User: The target is a glycosyltransferase from Alteromonadales, or possibly one domain of it: MIFLTVGTQLPFDRLIQCVDELCKNNPDLEVFGQIGHCEYKPKYFKYNDTLSIQEFNKLFLSADYVISHAGMGSILTALSNNKPILMMPREAKFNEHRNDHQLGTAKNFSEKNGCYVFNNLQELEKHYNNLLETESVVSKVNKYAPELTLSNLKAIVNSN

The starting minibinder is: SERLDRTFYRMMGEMDEALEEKFRELVEERGMSDDDALEILFPMFGRYMRAIIEELERIAAEQ

Co-folded model of the target and the binder:
Amino acid sequence: MIFLTVGTQLPFDRLIQCVDELCKNNPDLEVFGQIGHCEYKPKYFKYNDTLSIQEFNKLFLSADYVISHAGMGSILTALSNNKPILMMPREAKFNEHRNDHQLGTAKNFSEKNGCYVFNNLQELEKHYNNLLETESVVSKVNKYAPELTLSNLKAIVNSN
Amino acid sequence: SERLDRTFYRMMGEMDEALEEKFRELVEERGMSDDDALEILFPMFGRYMRAIIEELERIAAEQ
């Protein structure tokens, strides 16, 4: 199962459409998306605009891979939980972000183990297929990223 | 609760922006390697997550 998150910023229809096409081409692929407020509505994967904290945490922890925008929080969360992350950087020219800082972030992480950058369906399919053929790429990724962060979110969710 | 969920997403977004700005400063302005920058960013990420958790706990106690 793949978890898709677009974060909380401007709409990111380009990412959502790209993932929808991936699912169209791979009918056995299970994706669940947090897609925010967007105009494009997926046809080939399940989604919600927002997720409860409990749903977000459950889907993130159970996913084999994460697909996301190139936001630092998403990247660090995935790495701290030993999840491979495929990311599309938001671009200002598409009104996806107020600046192009995610392009720089994506470039800097493009060679880091467990981080895979795509800008179109062809690149997304290439990375996805390579991950299917590769044993775990992101095991024990970072000694500075304790699991405590997501465990603490579980405690808050369960206390309600 | 809708208030908890809204707060979570808002603070996650604020964290994303702060971490992005710091990463860009360390790498682009100060010439730090990605790995060295991450040694600074992961503790900062942990402090942000703790702050988010504490705020969510405060809100939950009001309900």

Where do they meet?

Model: The binder's first helix runs from target Ile53 and Phe56, past Met72 and Gly73, to His101. Its second returns from target Phe109 and Lys112, over Leu76 and Thr77, to Leu153 and Ile156. These structures and all binding outcomes are computed, and none is measured.

User: Binder Asp34, in the second helix, rests against target Asn108. Should D34L be avoided?

Model: No, it greatly boosts predicted binding. Leu34 lies against target Phe109 and Lys112, and binder Phe23 gains contact with target Thr105. An aromatic ring and lysine's hydrocarbon stem probably suit leucine better than a carboxylate. D34L enters the parent sequence, the best design so far, on which each new candidate is built.

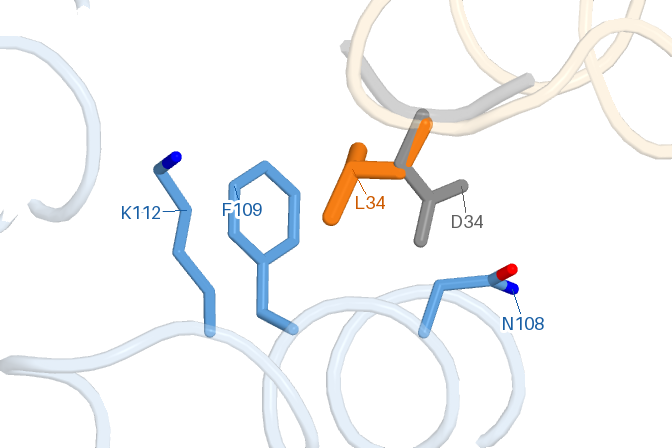
D34L beside target Asn108, Phe109 and Lys112, with the old side chain gray, the new one orange and target residues blue. These views use one predicted model apiece and draw its polar contacts as dashes; the description keeps to bonds found in a majority of the models.

User: Binder Phe42, in the second helix, touches target Leu76, Leu79, Val141 and Asn142. Does F42T lose or gain affinity?

Model: Neither, by prediction, so the parent sequence stands. Thr42 keeps target Asn142 and hydrogen-bonds to the Val141 backbone but leaves both leucines, while binder Asp35 loses its salt bridge to target Lys112. The new bond may offset those losses.

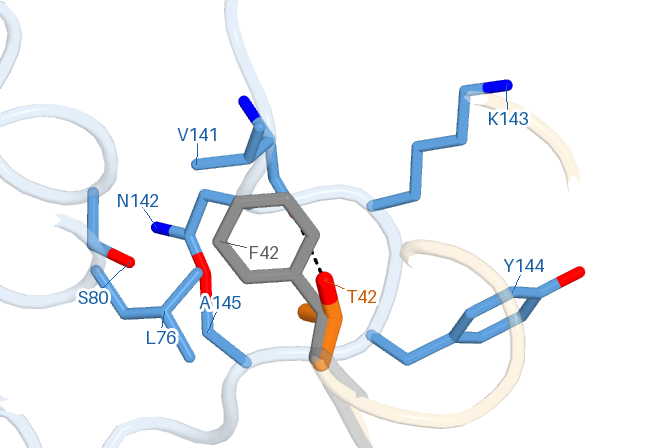
F42T with target Leu76, Val141 and Asn142.

User: A turn along, binder Phe45 sits on target Leu76, Thr77 and Pro146. Is F45Y an upgrade over the parent sequence?

Model: Yes, it's a predicted upgrade, and it is carried forward. Tyr45 gives up target Pro146 but stays against Leu76 and Thr77, adding a hydrogen bond to Thr77. The likely benefit is a polar partner for that threonine without sacrificing the aromatic ring.

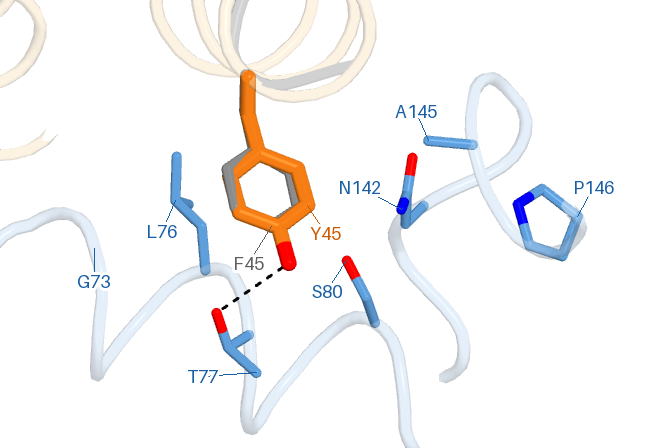
F45Y with target Leu76, Thr77 and Pro146.

User: Imagine a candidate differing only by L34W, replacing the leucine against target Phe109 and Lys112. How would its affinity compare?

Model: Its computed affinity is far lower, so Leu34 stays. Trp34 reaches target Asn108 as well, but binder Asp35 and Leu38 lose their hold on target Lys112, and binder Phe23 leaves target Thr105. The bulky indole seems to disrupt its neighbors.

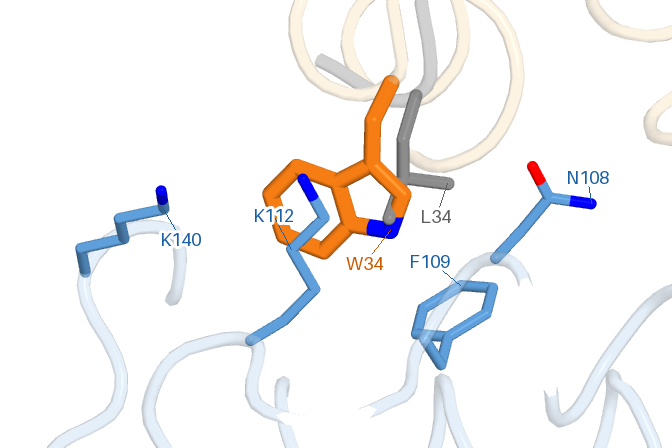
L34W with target Asn108, Phe109 and Lys112.

User: In the first helix, binder Phe8 meets target Ile53, Phe56 and Leu153, and binder Leu19 meets target Met72 and Leu76. Should F8Y with L19Y be avoided?

Model: Yes, predicted binding drops sharply, and neither is kept. Tyr8 retains only target Ile53, while Tyr19 keeps the leucine's partners. Hydroxyls may be unwelcome on these nonpolar patches, though the blame can't be assigned to either replacement alone.

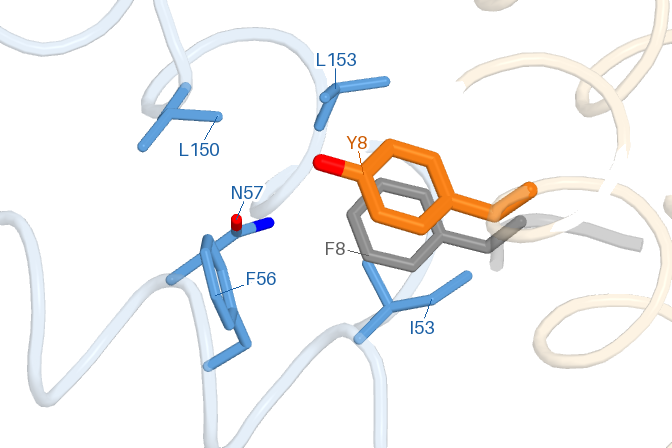
F8Y with target Ile53, Phe56 and Leu153.

User: The binder's own Ile53, late in the second helix, contacts target Asn152, Leu153 and Ile156. Does I53V lose or gain affinity?

Model: Neither gain nor loss is predicted, and isoleucine stays. Valine reaches the same residues, suggesting that the extra methyl group contributes little.

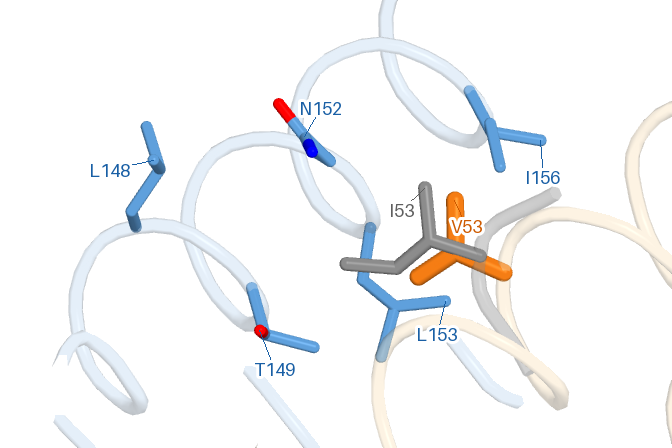
Binder I53V with target Asn152, Leu153 and Ile156.

User: In the first helix, binder Glu20 leans on target His101, and binder Phe23 on target Met72, Thr105, Asn108 and Phe109. Is E20D with F23R an upgrade?

Model: Yes, the pair is a modelled upgrade, and both join the parent sequence. Asp20 hydrogen-bonds to target His101. Arg23 leaves target Phe109 but still lies along Met72 and Thr105, and it hydrogen-bonds to Thr105, Asn108 and the His101 backbone. Elsewhere, binder Tyr9 gains a hydrogen bond to target Gln34, and binder Leu34 reaches target Asn108. This polar stretch of the target plausibly rewards hydrogen bonding, but neither replacement can be credited separately.

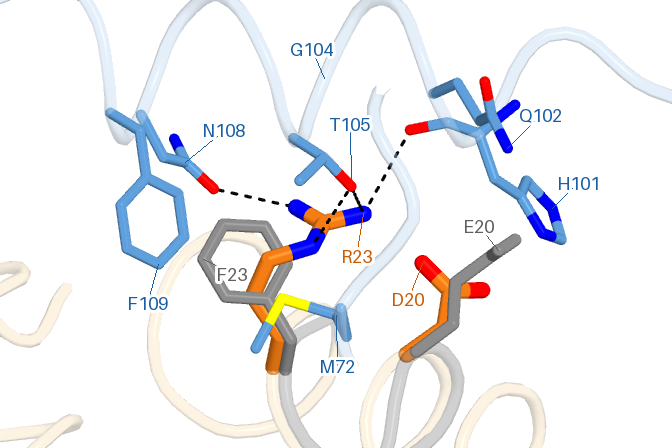
E20D and F23R with target Met72, His101, Thr105 and Asn108.

User: Binder Asp16, midway along the first helix, touches target Gly71 and hydrogen-bonds to Gln9 and the backbone of Met72 and Gly73. Binder Glu57, near the C-terminus, touches target Ile156. How would a candidate with D16V and E57F compare?

Model: Its expected affinity is lower, so it is set aside. Phe57 still meets target Ile156, but Val16 only grazes Met72 and Gly73. Binder Phe8 loses target Phe56, and binder Tyr9 loses target Gln34 and Leu51. New contacts, including a salt bridge from binder Glu17 to target Arg98, don't compensate. Valine's inability to form side-chain hydrogen bonds is a likely cause, although E57F may contribute.

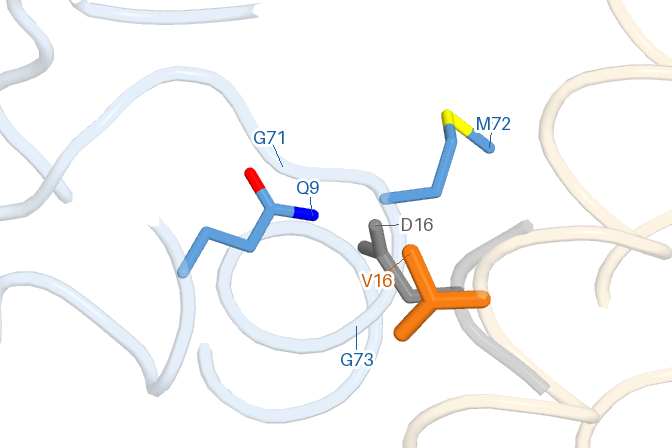
D16V with target Gln9, Gly71, Met72 and Gly73.

User: Binder Ile53 now contacts target Leu148, Leu153 and Ile156. Should I53V be avoided in this parent sequence?

Model: Not necessarily; it's again neutral in the predictions, and isn't adopted. Valine loses target Leu148 but holds Leu153 and Ile156, which appears to be enough.

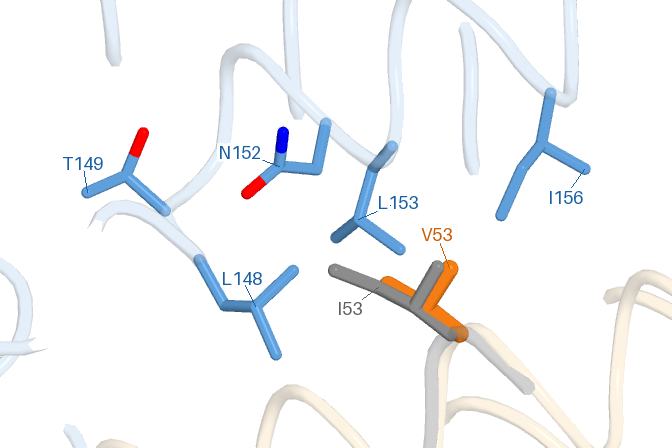
Binder I53V with target Leu148, Leu153 and Ile156.

User: Binder Arg24, in the first helix, lies against target His101 and hydrogen-bonds to it, while binder Phe42 covers target Leu76, Leu79 and Tyr144. Does R24S with F42L lose or gain affinity?

Model: It loses predicted affinity and is dropped. Ser24 has no lasting target contact, Leu42 misses target Leu79, and binder Tyr9 loses its bond to target Gln34. Both shorter side chains give up reach. The neutral F42T result hints that losing Arg24 matters, but it involves a different side chain and an earlier parent sequence.

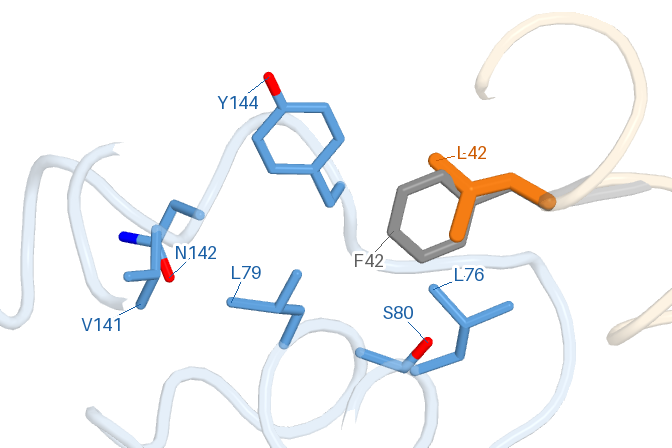
F42L with target Leu76, Leu79 and Tyr144.

User: Binder Asp16 bonds to target Gln9 and the Met72 and Gly73 backbone, whereas binder Pro43, in the second helix, has no consistent partner. Is D16S with P43A an upgrade?

Model: No, it's computed as a sideways move, leaving the parent sequence unchanged. Ser16 keeps the backbone bonds without target Gln9 or Gly71, and Ala43 stays unengaged. Binder Asp20 gains a hydrogen bond to target Thr105, while binder Glu39 loses its bond to target Tyr144. Set beside the valine candidate, this suggests that backbone bonding matters more than charge at position 16.

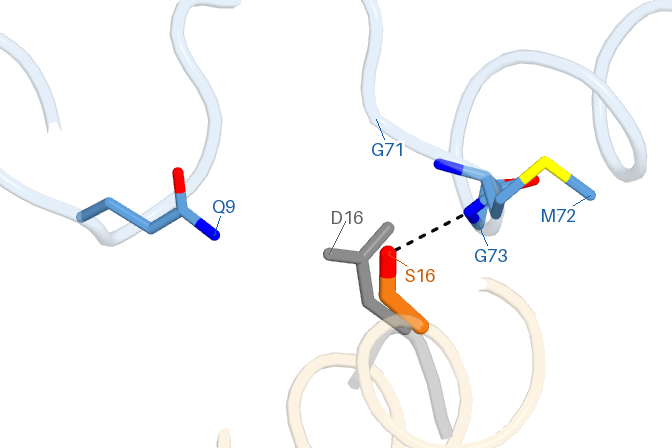
D16S with target Gln9, Met72 and Gly73.

User: Binder Leu4, early in the first helix, just brushes target Ile53 and Asn160. Imagine L4M alone. How would affinity compare?

Model: Modelled affinity is roughly unchanged, so Leu4 remains. Met4 skims those residues and target Ile156, probably too lightly to matter.

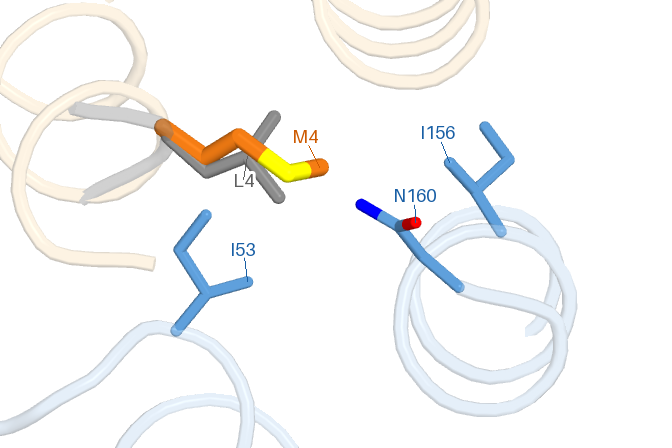
L4M with target Ile53, Ile156 and Asn160.

User: Binder Leu34 now nestles among target Asn108, Phe109 and Lys112. Should L34Y be avoided?

Model: Yes, predicted binding drops, and leucine is retained. Tyr34 touches the same residues, so the contacts don't explain the loss. Together with tryptophan, it suggests that large aromatic rings fit poorly here.

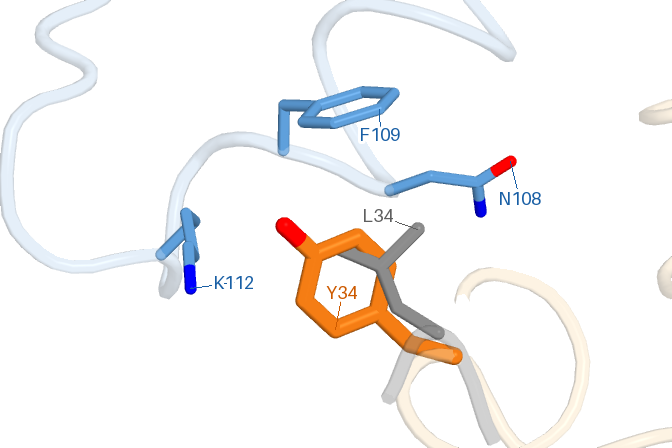
L34Y with target Asn108, Phe109 and Lys112.

User: Binder Pro43 has no regular contact with the target. Does P43S lose or gain affinity?

Model: Neither is expected, and proline stays. Ser43 also finds no partner. Binder Leu41 and Phe42 pick up target Met72 and Asn142, respectively, while binder Leu34 and Glu39 lose target Lys112 and Tyr144. These shifts may cancel out.

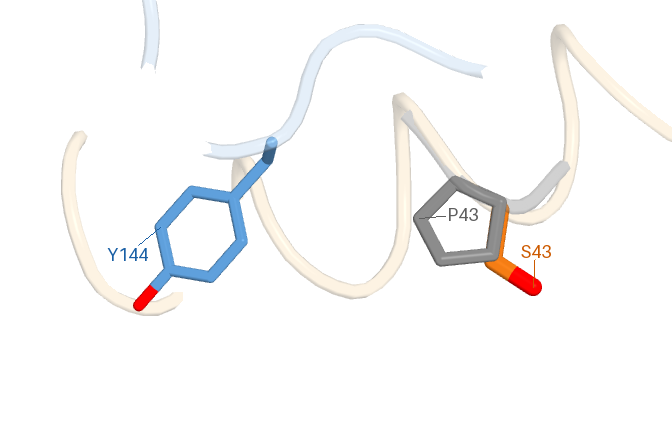
P43S with target Tyr144.

User: Binder Met15, in the first helix, makes only glancing contact with target Gly73. Is M15Q an upgrade?

Model: No, it's a predicted sideways move and isn't carried forward. Gln15 is just as marginal against target Gly73, although binder Phe42 gains target Asn142. So peripheral a position apparently accepts either side chain.

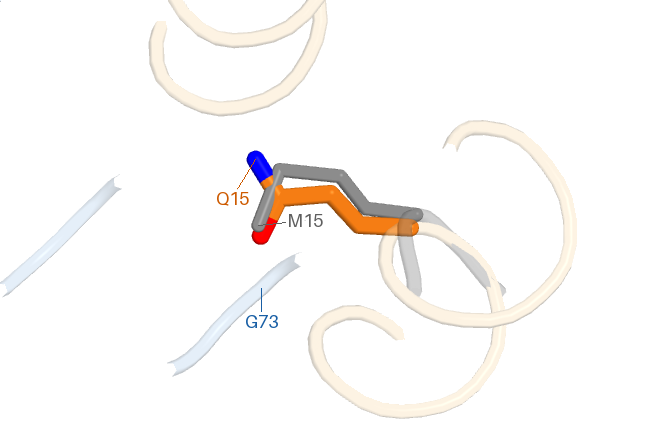
M15Q with target Gly73.

User: Binder Leu19 rests on target Met72 and Leu76. How would a candidate differing only by L19W compare?

Model: It has lower computed affinity than the parent sequence, which keeps Leu19. Trp19 adds target Gly73, and binder Val27 reaches target Asn108. However, binder Phe8 leaves target Phe56, and binder Tyr9 and Asp16 lose their bonds to target Gln34 and Gln9. The large ring may nudge the first helix out of place.

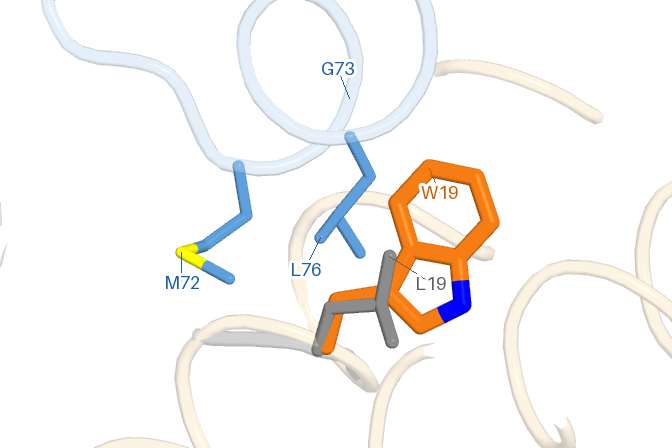
L19W with target Met72, Gly73 and Leu76.

User: Binder Asp20 hydrogen-bonds to target His101, and binder Leu56, in the second helix, contacts target Ile53. Should D20T with L56M be avoided?

Model: Yes, modelled binding drops, so neither is kept. Thr20 touches target Met72 and His101, but its hydrogen bond goes to the Met72 backbone, and Met56 hardly reaches target Ile53. Binder Glu21 now bonds to target His101, while binder Arg23 loses its bond to that residue's backbone. Binder Tyr9 and Leu34 also lose target Gln34 and Lys112. Either the rearranged polar network or the looser fit at position 56 could be responsible.

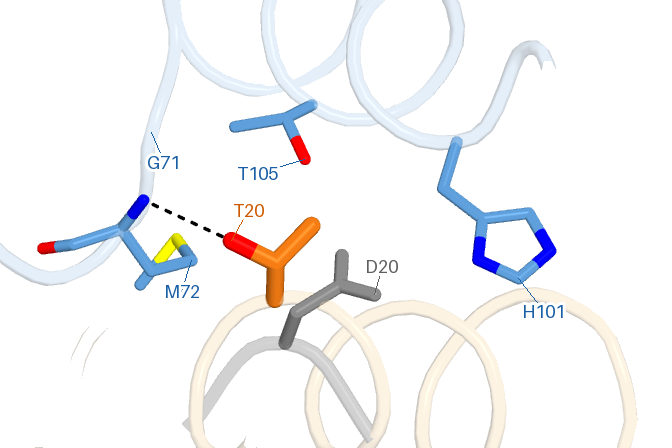
D20T with target Met72, His101 and Thr105.

User: Which candidate ranks highest overall?

Model: The one combining D34L, F45Y, E20D and F23R. It is predicted to bind far better than the start, and its interface is modelled with confidence.

Its sequence is: SERLDRTFYRMMGEMDEALDEKRRELVEERGMSLDDALEILFPMYGRYMRAIIEELERIAAEQ

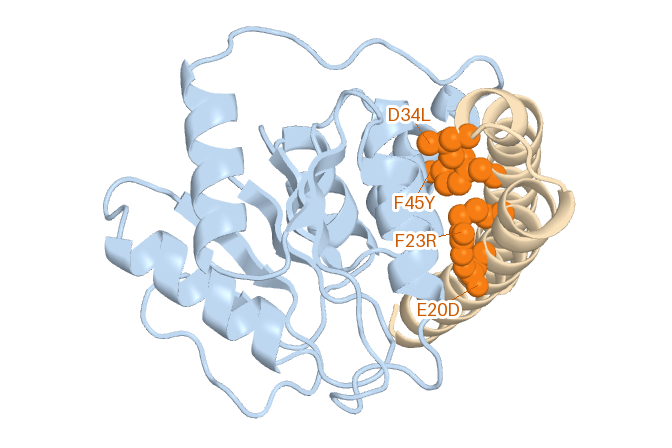
The whole final complex, with the target pale blue, the binder pale orange and the side chains from E20D, F23R, D34L and F45Y as orange spheres.

User: What does this target want from a binder?

Model: The predictions favor nonpolar side chains of the right size, with hydrogen bonds alongside. The clearest preference is leucine at binder position 34, against target Phe109 and Lys112. They also favor keeping binder Leu19 on target Met72 and Leu76 and, less certainly, binder Phe8 on target Ile53, Phe56 and Leu153.

For polar contacts, they favor binder Tyr45 bonding to target Thr77, and binder Asp20 with Arg23 along target His101, Thr105 and Asn108, probably supported by binder Arg24. Binder position 16 seems to need a small hydrogen-bonding side chain for the backbone of target Met72 and Gly73.

Binder positions 4, 15, 43 and 53 tolerate the replacements tried, and 42 accepts threonine. The predictions argue against aspartate or large aromatics at 34, tryptophan at 19, and tyrosines at 8 and 19 together. A bigger side chain that touches more of the target can still lower predicted affinity, apparently by disturbing the contacts around it.